# Nanobody replacements against a Winogradskyella sorting-domain protein

The target was a T9SS type A sorting domain-containing protein from Winogradskyella, and the sequence used may represent just one of its domains. The site combined hydrophobic strand side chains, a short loop and a nearby helix. The binder was a 113-residue nanobody (VHH). All structures and binding outcomes here were computed, and none was measured.

Target sequence: SNYGSPAFVGFAEVAFSGTPSALGVSDFTLSDAISLYPNPATDVIKIKNISDLKLEGIRIYDINGRLVAHHKVRDTSNNQSINVSELASGIYMLQIYSNQANTIKRIIKN

Starting binder sequence: QVQLQESGGGLVQPGGSLRLSCAASGTIFSLLWLGWYRQAPGKERELVASILPSGETFYAESVEGRFTISRDNVKNTLYLQMNSLKPEDTAMYYCRDIPRDSWGQGTQVTVSS

This is the structural model for those sequences.
Amino acid sequence: SNYGSPAFVGFAEVAFSGTPSALGVSDFTLSDAISLYPNPATDVIKIKNISDLKLEGIRIYDINGRLVAHHKVRDTSNNQSINVSELASGIYMLQIYSNQANTIKRIIKN
Amino acid sequence: QVQLQESGGGLVQPGGSLRLSCAASGTIFSLLWLGWYRQAPGKERELVASILPSGETFYAESVEGRFTISRDNVKNTLYLQMNSLKPEDTAMYYCRDIPRDSWGQGTQVTVSS
Repeated sequence: SNYGSPAFVGFAEVAFSGTPSALGVSDFTLSDAISLYPNPATDVIKIKNISDLKLEGIRIYDINGRLVAHHKVRDTSNNQSINVSELASGIYMLQIYSNQANTIKRIIKN
Repeated sequence: QVQLQESGGGLVQPGGSLRLSCAASGTIFSLLWLGWYRQAPGKERELVASILPSGETFYAESVEGRFTISRDNVKNTLYLQMNSLKPEDTAMYYCRDIPRDSWGQGTQVTVSS
């Protein structure tokens, strides 16, 4: 069946069809809609979001899966930038999330 | 809430092989950032290997070339193939859904002659 619009409380728990579930479809949609630049980054990472999903925050993990920064979105601003100037050089994973979905993107910090 | 269950641990001689499995339930497996961690007695848990939803993998230097992380999205199972095992690989091994900080119960690997 088609679970393309989980707008109700009961339907918020219901997965989208097509294996995976509704959570998987929303995560997939967000993953396709999020671009991070520049990558590699030096001081700032900009986040372009072409989806209708409103971002709630960004978590930054080091390669070992340790959370090293968490940036909450205070308002519904359309342009998100995160300061990474104080991170050591290396590979990081950014979890970009909304209330319905999240996606993980790899970045390189110079 | 994701639930994780490890299996496949055991006693093996140096140079031997084991394959660990981690069954996941309660969420969409294919989009998880998953990792294997290990904890030897008296030591901190350390990352052994992880795999992104994209399929990109990362390994601790101590296991690179000997261990392979993989997953089967049809079976919702994460694997760790461990070859050329050494006594220093002896530890409790855990799988983890990294962003949700969800851990399995662990499976013991003991490499002893």

Numbering runs sequentially along each chain and follows no antibody scheme. In the starting model, binder I28 and L31 in CDR1 lay against the target stretch from S21 to D27, while binder W33 covered target Y61, G65, M93 and I104. In CDR2, binder L52 and F58 met target M93, and binder E56 formed a salt bridge with target R106. The target's N64–G65 loop was held by framework residues Y37 and L47 and by R96 and I98 in CDR3.

A script chose the replacements, all in the binder, and made each candidate from the best design so far.

## The contacts with the target's helix, loop and strands

L31F/R96L appeared to compromise predicted binding severely. Binder L31 had rested against target G24 and D27, and binder R96 had hydrogen-bonded to the backbone of target G65. The candidate could not be placed with confidence. A leucine side chain cannot donate that hydrogen bond, and phenylalanine needs more room than leucine, so either replacement could have been responsible.

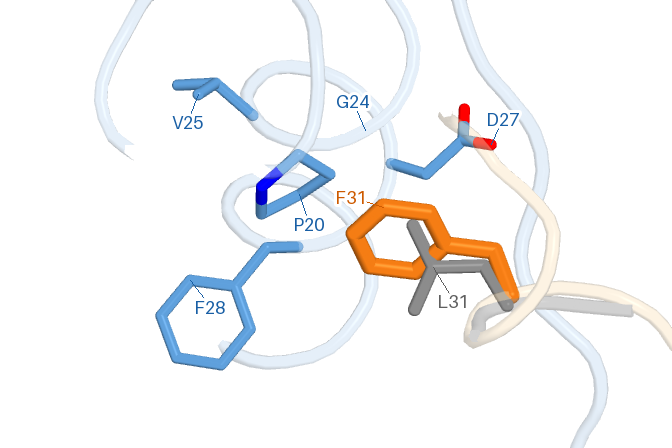
L31F overlaid on the earlier pose near target G24, D27 and F28, with the old side chain gray, the new one orange and target residues blue. Each close-up shows one of several predicted models, with close polar atoms joined by dashes; the text goes by what most predictions agree on, which may be fewer bonds.

With E56D/I98F/D101E, the binder likely ranked far below the best design so far in predicted binding. No reliable pose emerged. Aspartate shortened the acid that had reached target R106, and phenylalanine put a rigid ring where binder I98 had lain against target G65. Binder D101 had made no lasting contact, leaving the other two as the more obvious suspects.

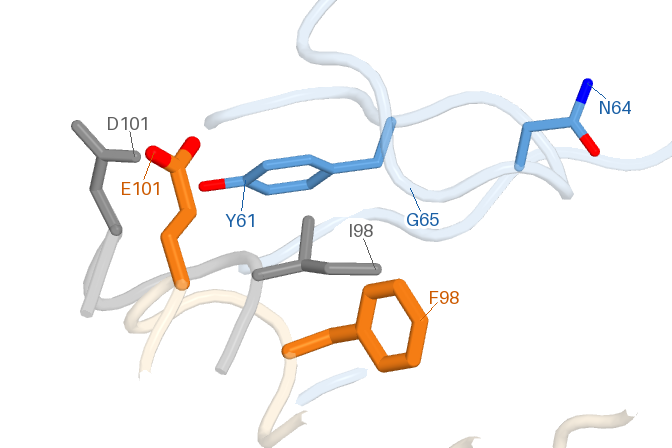
I98F and D101E, shown with target Y61, N64 and G65.

In terms of predicted binding, L31M/F58M was neither a gain nor a loss. Binder M31 kept target D27 and exchanged G24 for F28. Binder M58 retained target M93 but gave up I63 and I91, which the phenylalanine had covered. Flexible, nonpolar methionine seemed tolerable at both positions, although a gain at one could have masked a loss at the other. The starting design was kept.

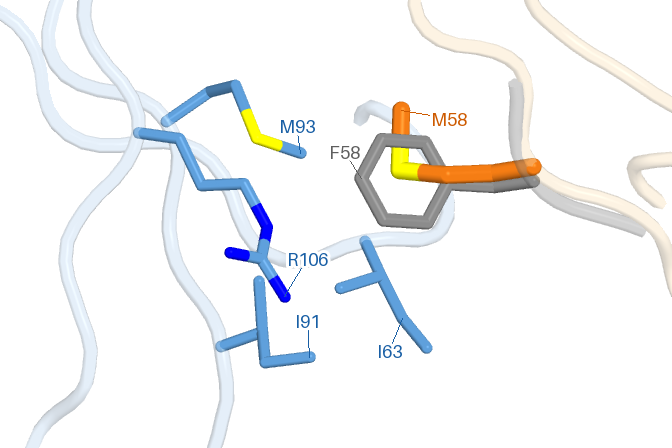
F58M beside target I63, I91, M93 and R106.

The E56D/F58Y/I98F variant was predicted to engage the target far less strongly than the best design so far. Its placement was too uncertain to read new contacts. Tyrosine added a hydroxyl to the ring that had met target I63, I91 and M93, but E56D and I98F had already appeared together in a large loss, so this said little about tyrosine itself.

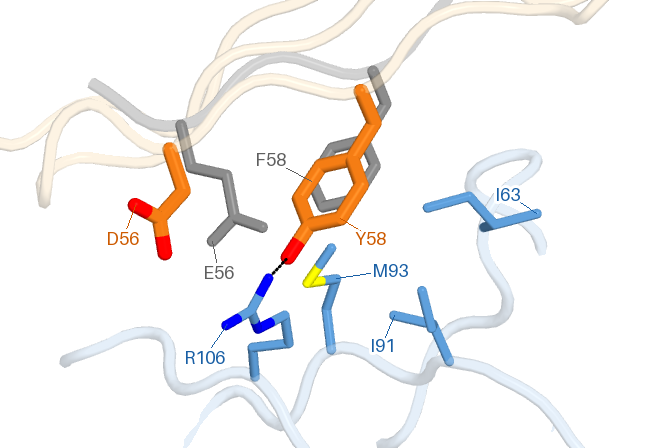
F58Y and E56D with target I63, I91, M93 and R106.

## CDR1 and CDR2 around target D27 and M93

Candidate S30G/L52Y/F58I showed a loss in predicted affinity. The pose shifted, and although binder Y52 still met target M93 as leucine had, binder I58 held none of the phenylalanine's contacts with target I63, I91 and M93. Position 30 had no stable partner before or after. The shorter, branched isoleucine may have been unable to reach the hydrophobic patch, or the larger tyrosine may have displaced it.

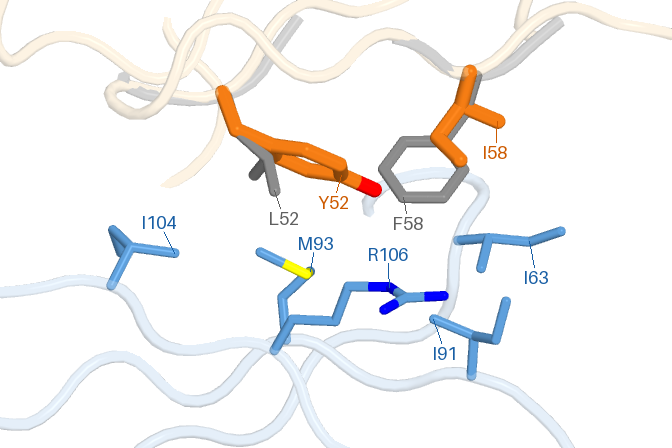
F58I and L52Y near target I63, I91, M93, I104 and R106.

L31K/L52Y appeared to weaken modelled binding sharply, and the complex had no dependable arrangement. Lysine might have been expected to pair with target D27, but binder L31 had offered a nonpolar surface to that residue and to target G24. Burying a charge there could have been costly, as could the added bulk of tyrosine over target M93.

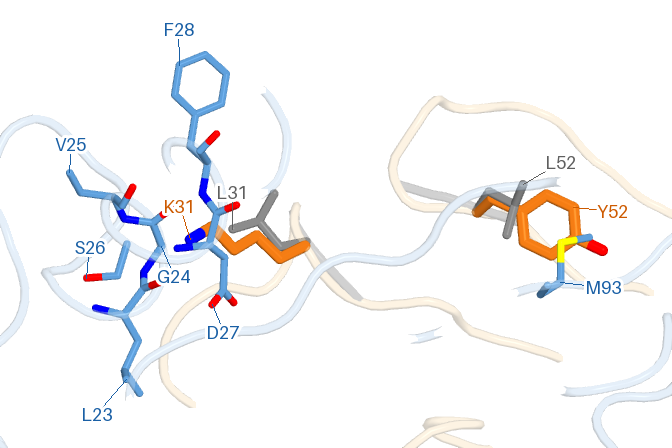
L52Y and L31K overlaid on the earlier pose, with target G24, D27, F28 and M93.

## The partners of target R106, Y61 and G65

L52K/E56R/P99L likely put the binder far below the best design so far in computed binding. No trustworthy pose was found. Binder L52 had covered target M93 and binder E56 had paired with target R106, so two positive charges now faced a hydrophobic, positively charged area. That mismatch could have hidden any effect of leucine at 99, where proline had only grazed target Y61, Q95 and I104.

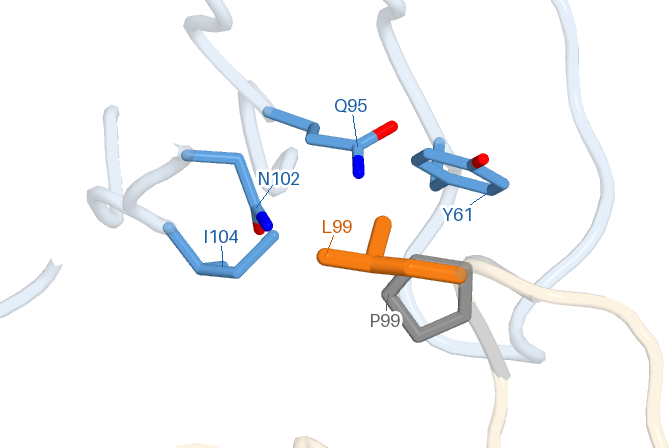
P99L overlaid on the earlier pose beside target Y61, Q95 and I104.

For predicted binding, I28V/E56Y/P99D was a large step backward, with no settled placement. Valine trimmed the side chain that had met target S21 and G24, and tyrosine removed the charge that paired with target R106. Aspartate at 99 brought a charge near target Y61 and I104, plausibly a poor match for their largely nonpolar surfaces.

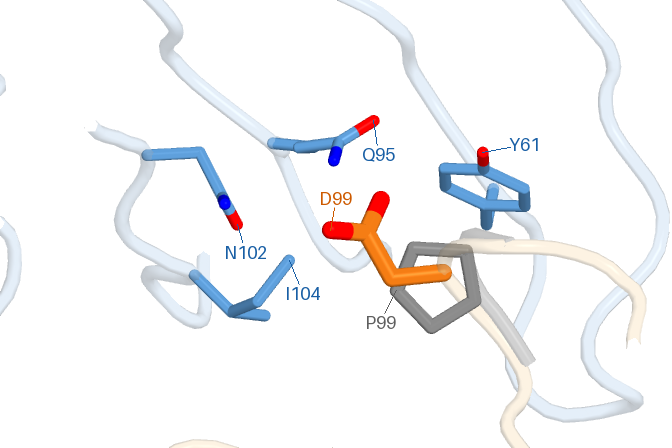
P99D overlaid on the earlier pose near target Y61, Q95, N102 and I104.

The L31M/I98R/P99D variant was modelled as engaging the target much less strongly than the best design so far. Its contacts could not be assigned reliably. Methionine at 31 had been tolerated in another combination, which pointed toward CDR3. There, two charged residues replaced the nonpolar pair that had lain by target G65, Y61 and I104.

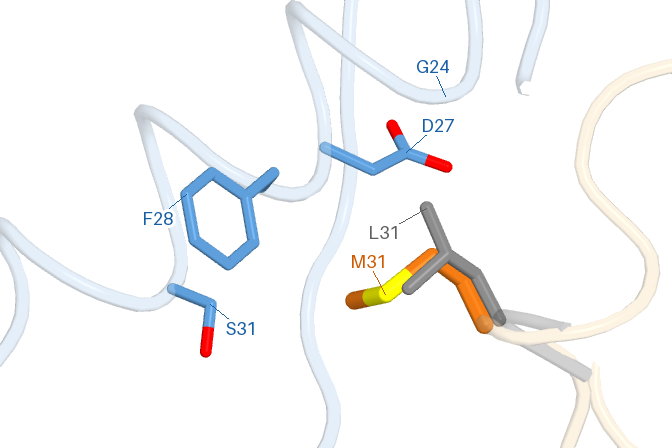
L31M overlaid on the earlier pose with target G24, D27, F28 and S31.

Candidate F58L/I98F came out with a large loss in expected affinity and no convincing pose. Leucine offered target I63, I91 and M93 less surface than phenylalanine had. However, I98F had now accompanied a large loss each time it appeared, suggesting that a ring fitted poorly against target G65, where the lack of a side chain brings the binder close to the backbone.

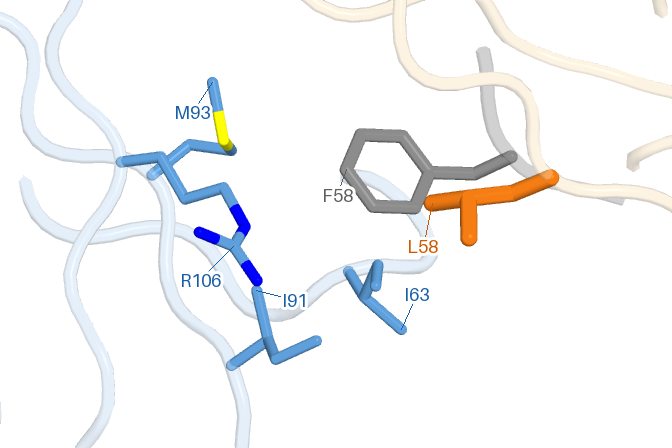
F58L facing target I63, I91, M93 and R106.

L31Y/L52Y/I98N appeared to undermine predicted binding badly, leaving the pose unresolved. Tyrosines replaced the leucines that had met target G24, D27 and M93, while asparagine made the contact with target G65 polar. Crowding and the loss of nonpolar contact were both plausible causes and could not be separated.

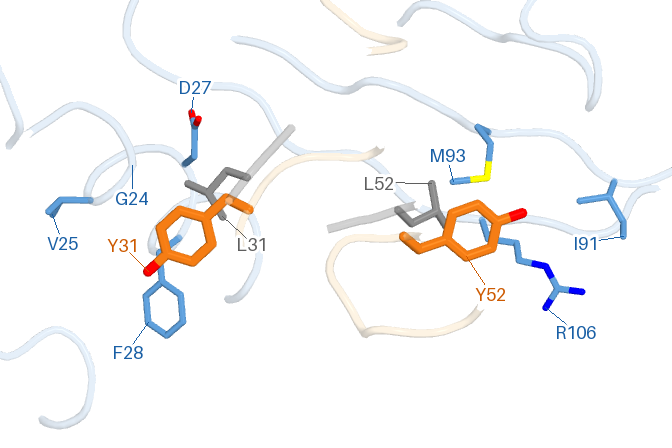
L31Y and L52Y with target G24, D27, F28, M93 and R106.

With I28D/E56D/P99I, the binder likely ranked above the best design so far in predicted binding. Binder I99 sat firmly against target Y61, Q95 and I104, which proline had only brushed. Other contacts weakened: binder D28 no longer held target S21 and G24, D56 lost the salt bridge and only skimmed target R106, and F58 left target I63.

The fuller hydrophobic contact at 99 was the likeliest source of the gain, though it was not tested alone. The result also showed that E56D could be tolerated, which added to the suspicion of I98F. All three replacements were carried forward.

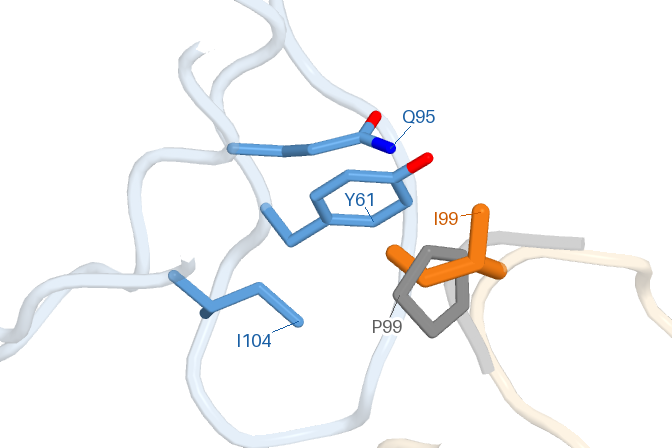
P99I against target Y61, Q95 and I104.

## The hydrophobic patch and the N64–G65 loop

In modelled binding, S54T/F58Y/I98F was a major step back from the new best design, and no pose could be trusted. Binder S54 had lacked a regular partner, F58 had been lying against target I91, M93 and R106, and I98 against target G65. The recurring loss with I98F again suggested that the loop did not accommodate its ring.

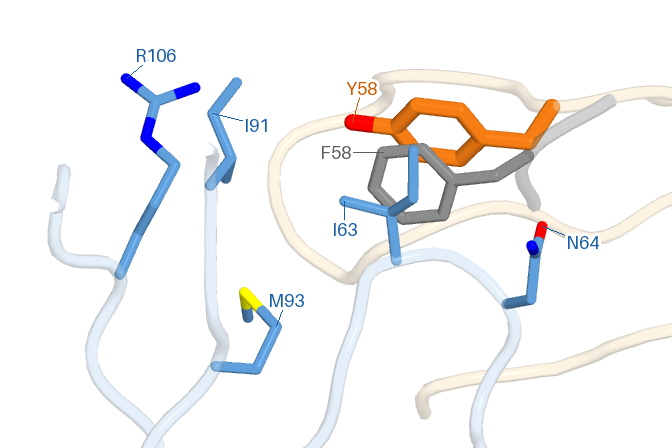
F58Y with target I63, N64, I91, M93 and R106.

The D56N/R96N variant was expected to engage the target far less strongly than the best design so far. Its position on the target was uncertain. D56N removed a negative charge near target R106, and R96N greatly shortened the side chain that had hydrogen-bonded to the backbone of target G65. Asparagine can donate hydrogen bonds, but it may have lacked the reach.

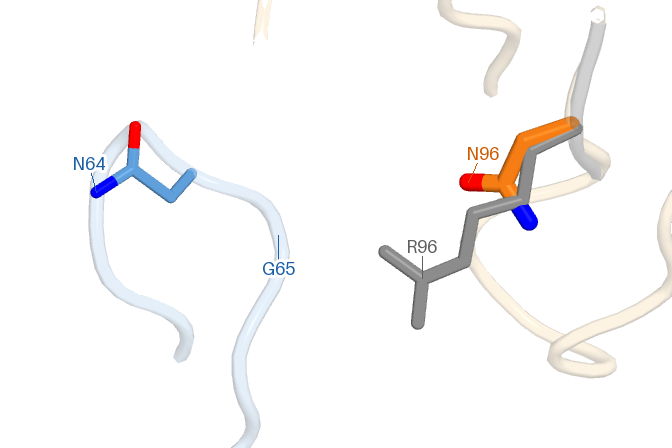
R96N overlaid on the earlier pose next to target N64 and G65.

Candidate D56T/F58Y gave a drop in computed affinity. Binder T56 lost even the light contact that aspartate had made with target R106. Binder Y58 met target I63 in place of I91, M93 and R106. Both positions thus let go of the arginine, and the missing negative charge may have contributed.

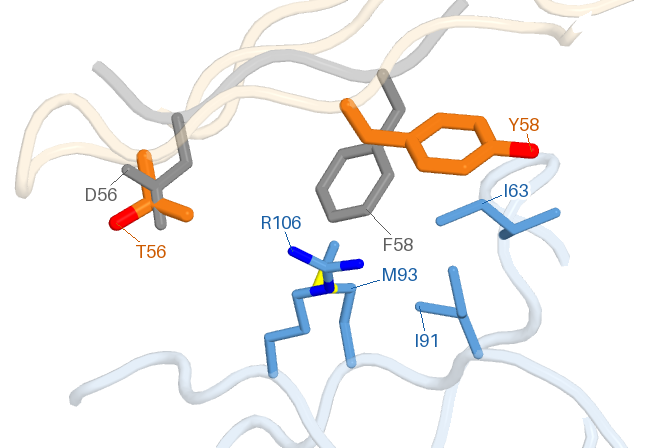
F58Y and D56T near target I63, I91, M93 and R106.

F58Y/I98M appeared to boost predicted binding. The pose shifted, with binder Y58 covering target I63 and I91 instead of I91, M93 and R106, and binder M98 resting on target N64 where isoleucine had met G65. Binder R96 moved its hydrogen bond from the backbone of target G65 to that of N64, Y37 gained another hydrogen bond to N64, and D56 settled against target R106. Binder L47 lost its contact with target N64, and P53 its contact with target I104.

Unbranched, flexible methionine may have let the binder settle around the loop in a way that a ring could not. Tyrosine had previously appeared only in losses, so its value seemed to depend on the accompanying residues, and neither replacement could take sole credit. Both were carried forward.

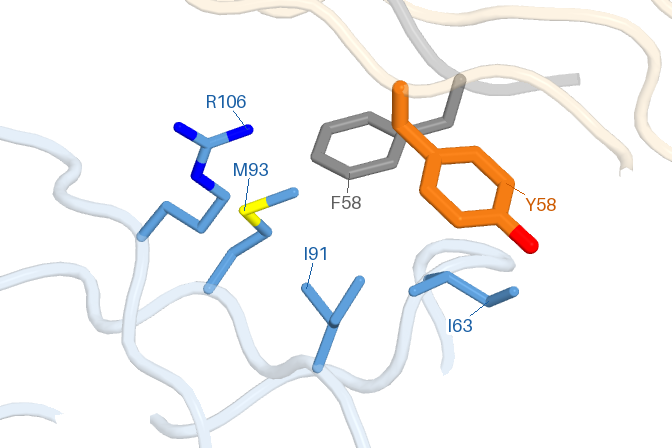
F58Y beside target I63, I91, M93 and R106.

## The binder side chains facing target M93, I104 and D27

With L52F/M98Q, predicted binding likely fell far below that of the best design so far. No credible pose remained. Binder L52 had nestled among target M93, I104 and R106, where a ring might not fit. Glutamine roughly preserved the length of methionine but presented a polar amide to target N64 in place of a nonpolar tip, so it too could have contributed.

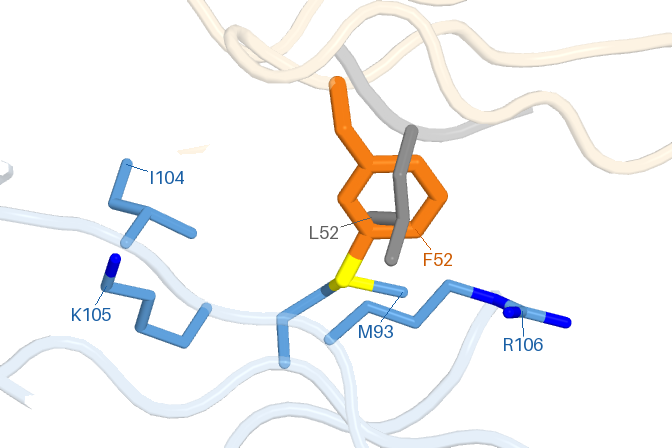
L52F among target M93, I104, K105 and R106.

For expected binding, S30V/L31I was neither better nor worse than the best design so far. Binder I31 met target D27 just as leucine had, and valine at 30, like serine, found no consistent partner. Similar contacts fitted the similar outcome, and the replacements were not kept.

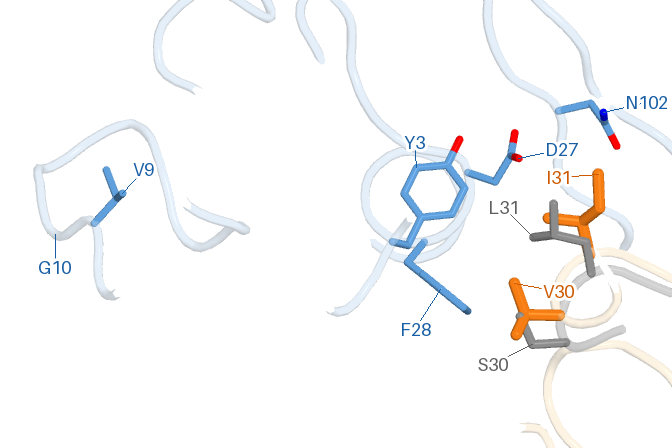
L31I and S30V with target V9, G10, D27 and F28.

The L52F/Y58D variant was predicted to engage the target much more weakly than the best design so far, with no well-defined pose. Aspartate replaced the ring covering target I63 and I91 with a small, charged group poorly suited to those side chains. L52F again added bulk beside target M93, I104 and R106, and either change might have disrupted this part of the interface.

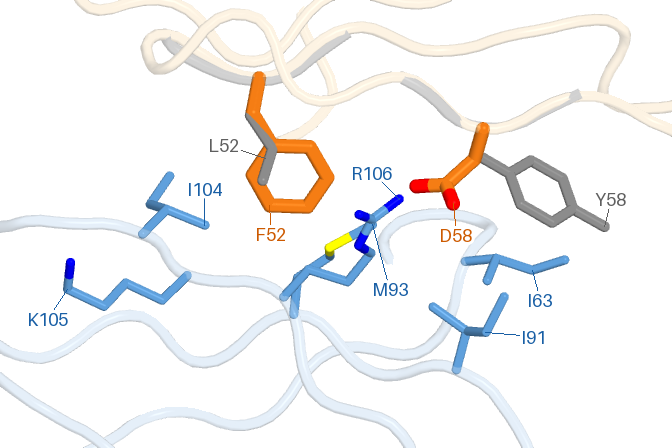
L52F and Y58D overlaid on the earlier pose with target I63, I91, M93, I104 and R106.

## What the predictions favored at this site

The best design overall carried I28D/E56D/F58Y/I98M/P99I. Its predicted binding was far better than that of the starting design, although the modelled interface was only moderately confident.

Final binder sequence: QVQLQESGGGLVQPGGSLRLSCAASGTDFSLLWLGWYRQAPGKERELVASILPSGDTYYAESVEGRFTISRDNVKNTLYLQMNSLKPEDTAMYYCRDMIRDSWGQGTQVTVSS

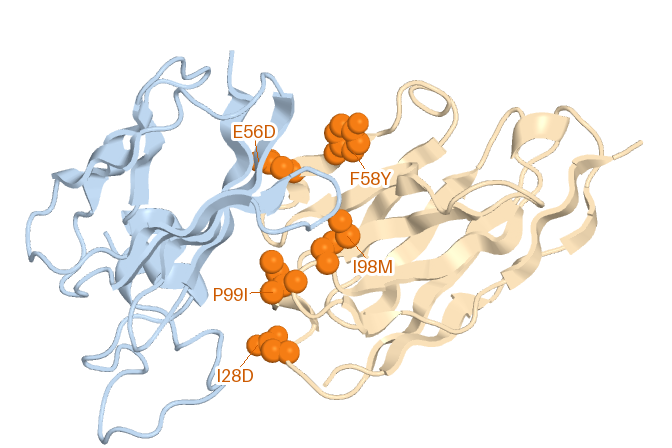
The whole final complex, with the target pale blue, the binder pale orange and the side chains that differ from the start as orange spheres.

The predictions favored nonpolar cover over the target's strands. This came from binder W33 over target Y61, G65 and M93, L52 among target M93, I104 and R106, a ring at 58 by target I63 and I91, and isoleucine at 99 against target Y61 and I104. Methionine at 58 was tolerated in one pairing. W33 was never varied.

At the target's N64 loop, they favored hydrogen bonds from binder Y37 and the long R96, with a nonpolar, nonaromatic side chain at 98, methionine in the best design. Near target R106 they favored an acid at binder position 56, even without a salt bridge, and the backbone of binder T57 added a hydrogen bond there. CDR1 looked more permissive: leucine, isoleucine or methionine could face target D27 from position 31, and the original contact at 28 was dispensable.

The combinations to avoid contained rings or lysine at 31 or 52, phenylalanine or polar residues at 98, aspartate at 58 or 99, a nonacidic residue at 56, or a replacement of R96. Because every candidate changed several residues at once, these preferences remained inferences from recurring patterns.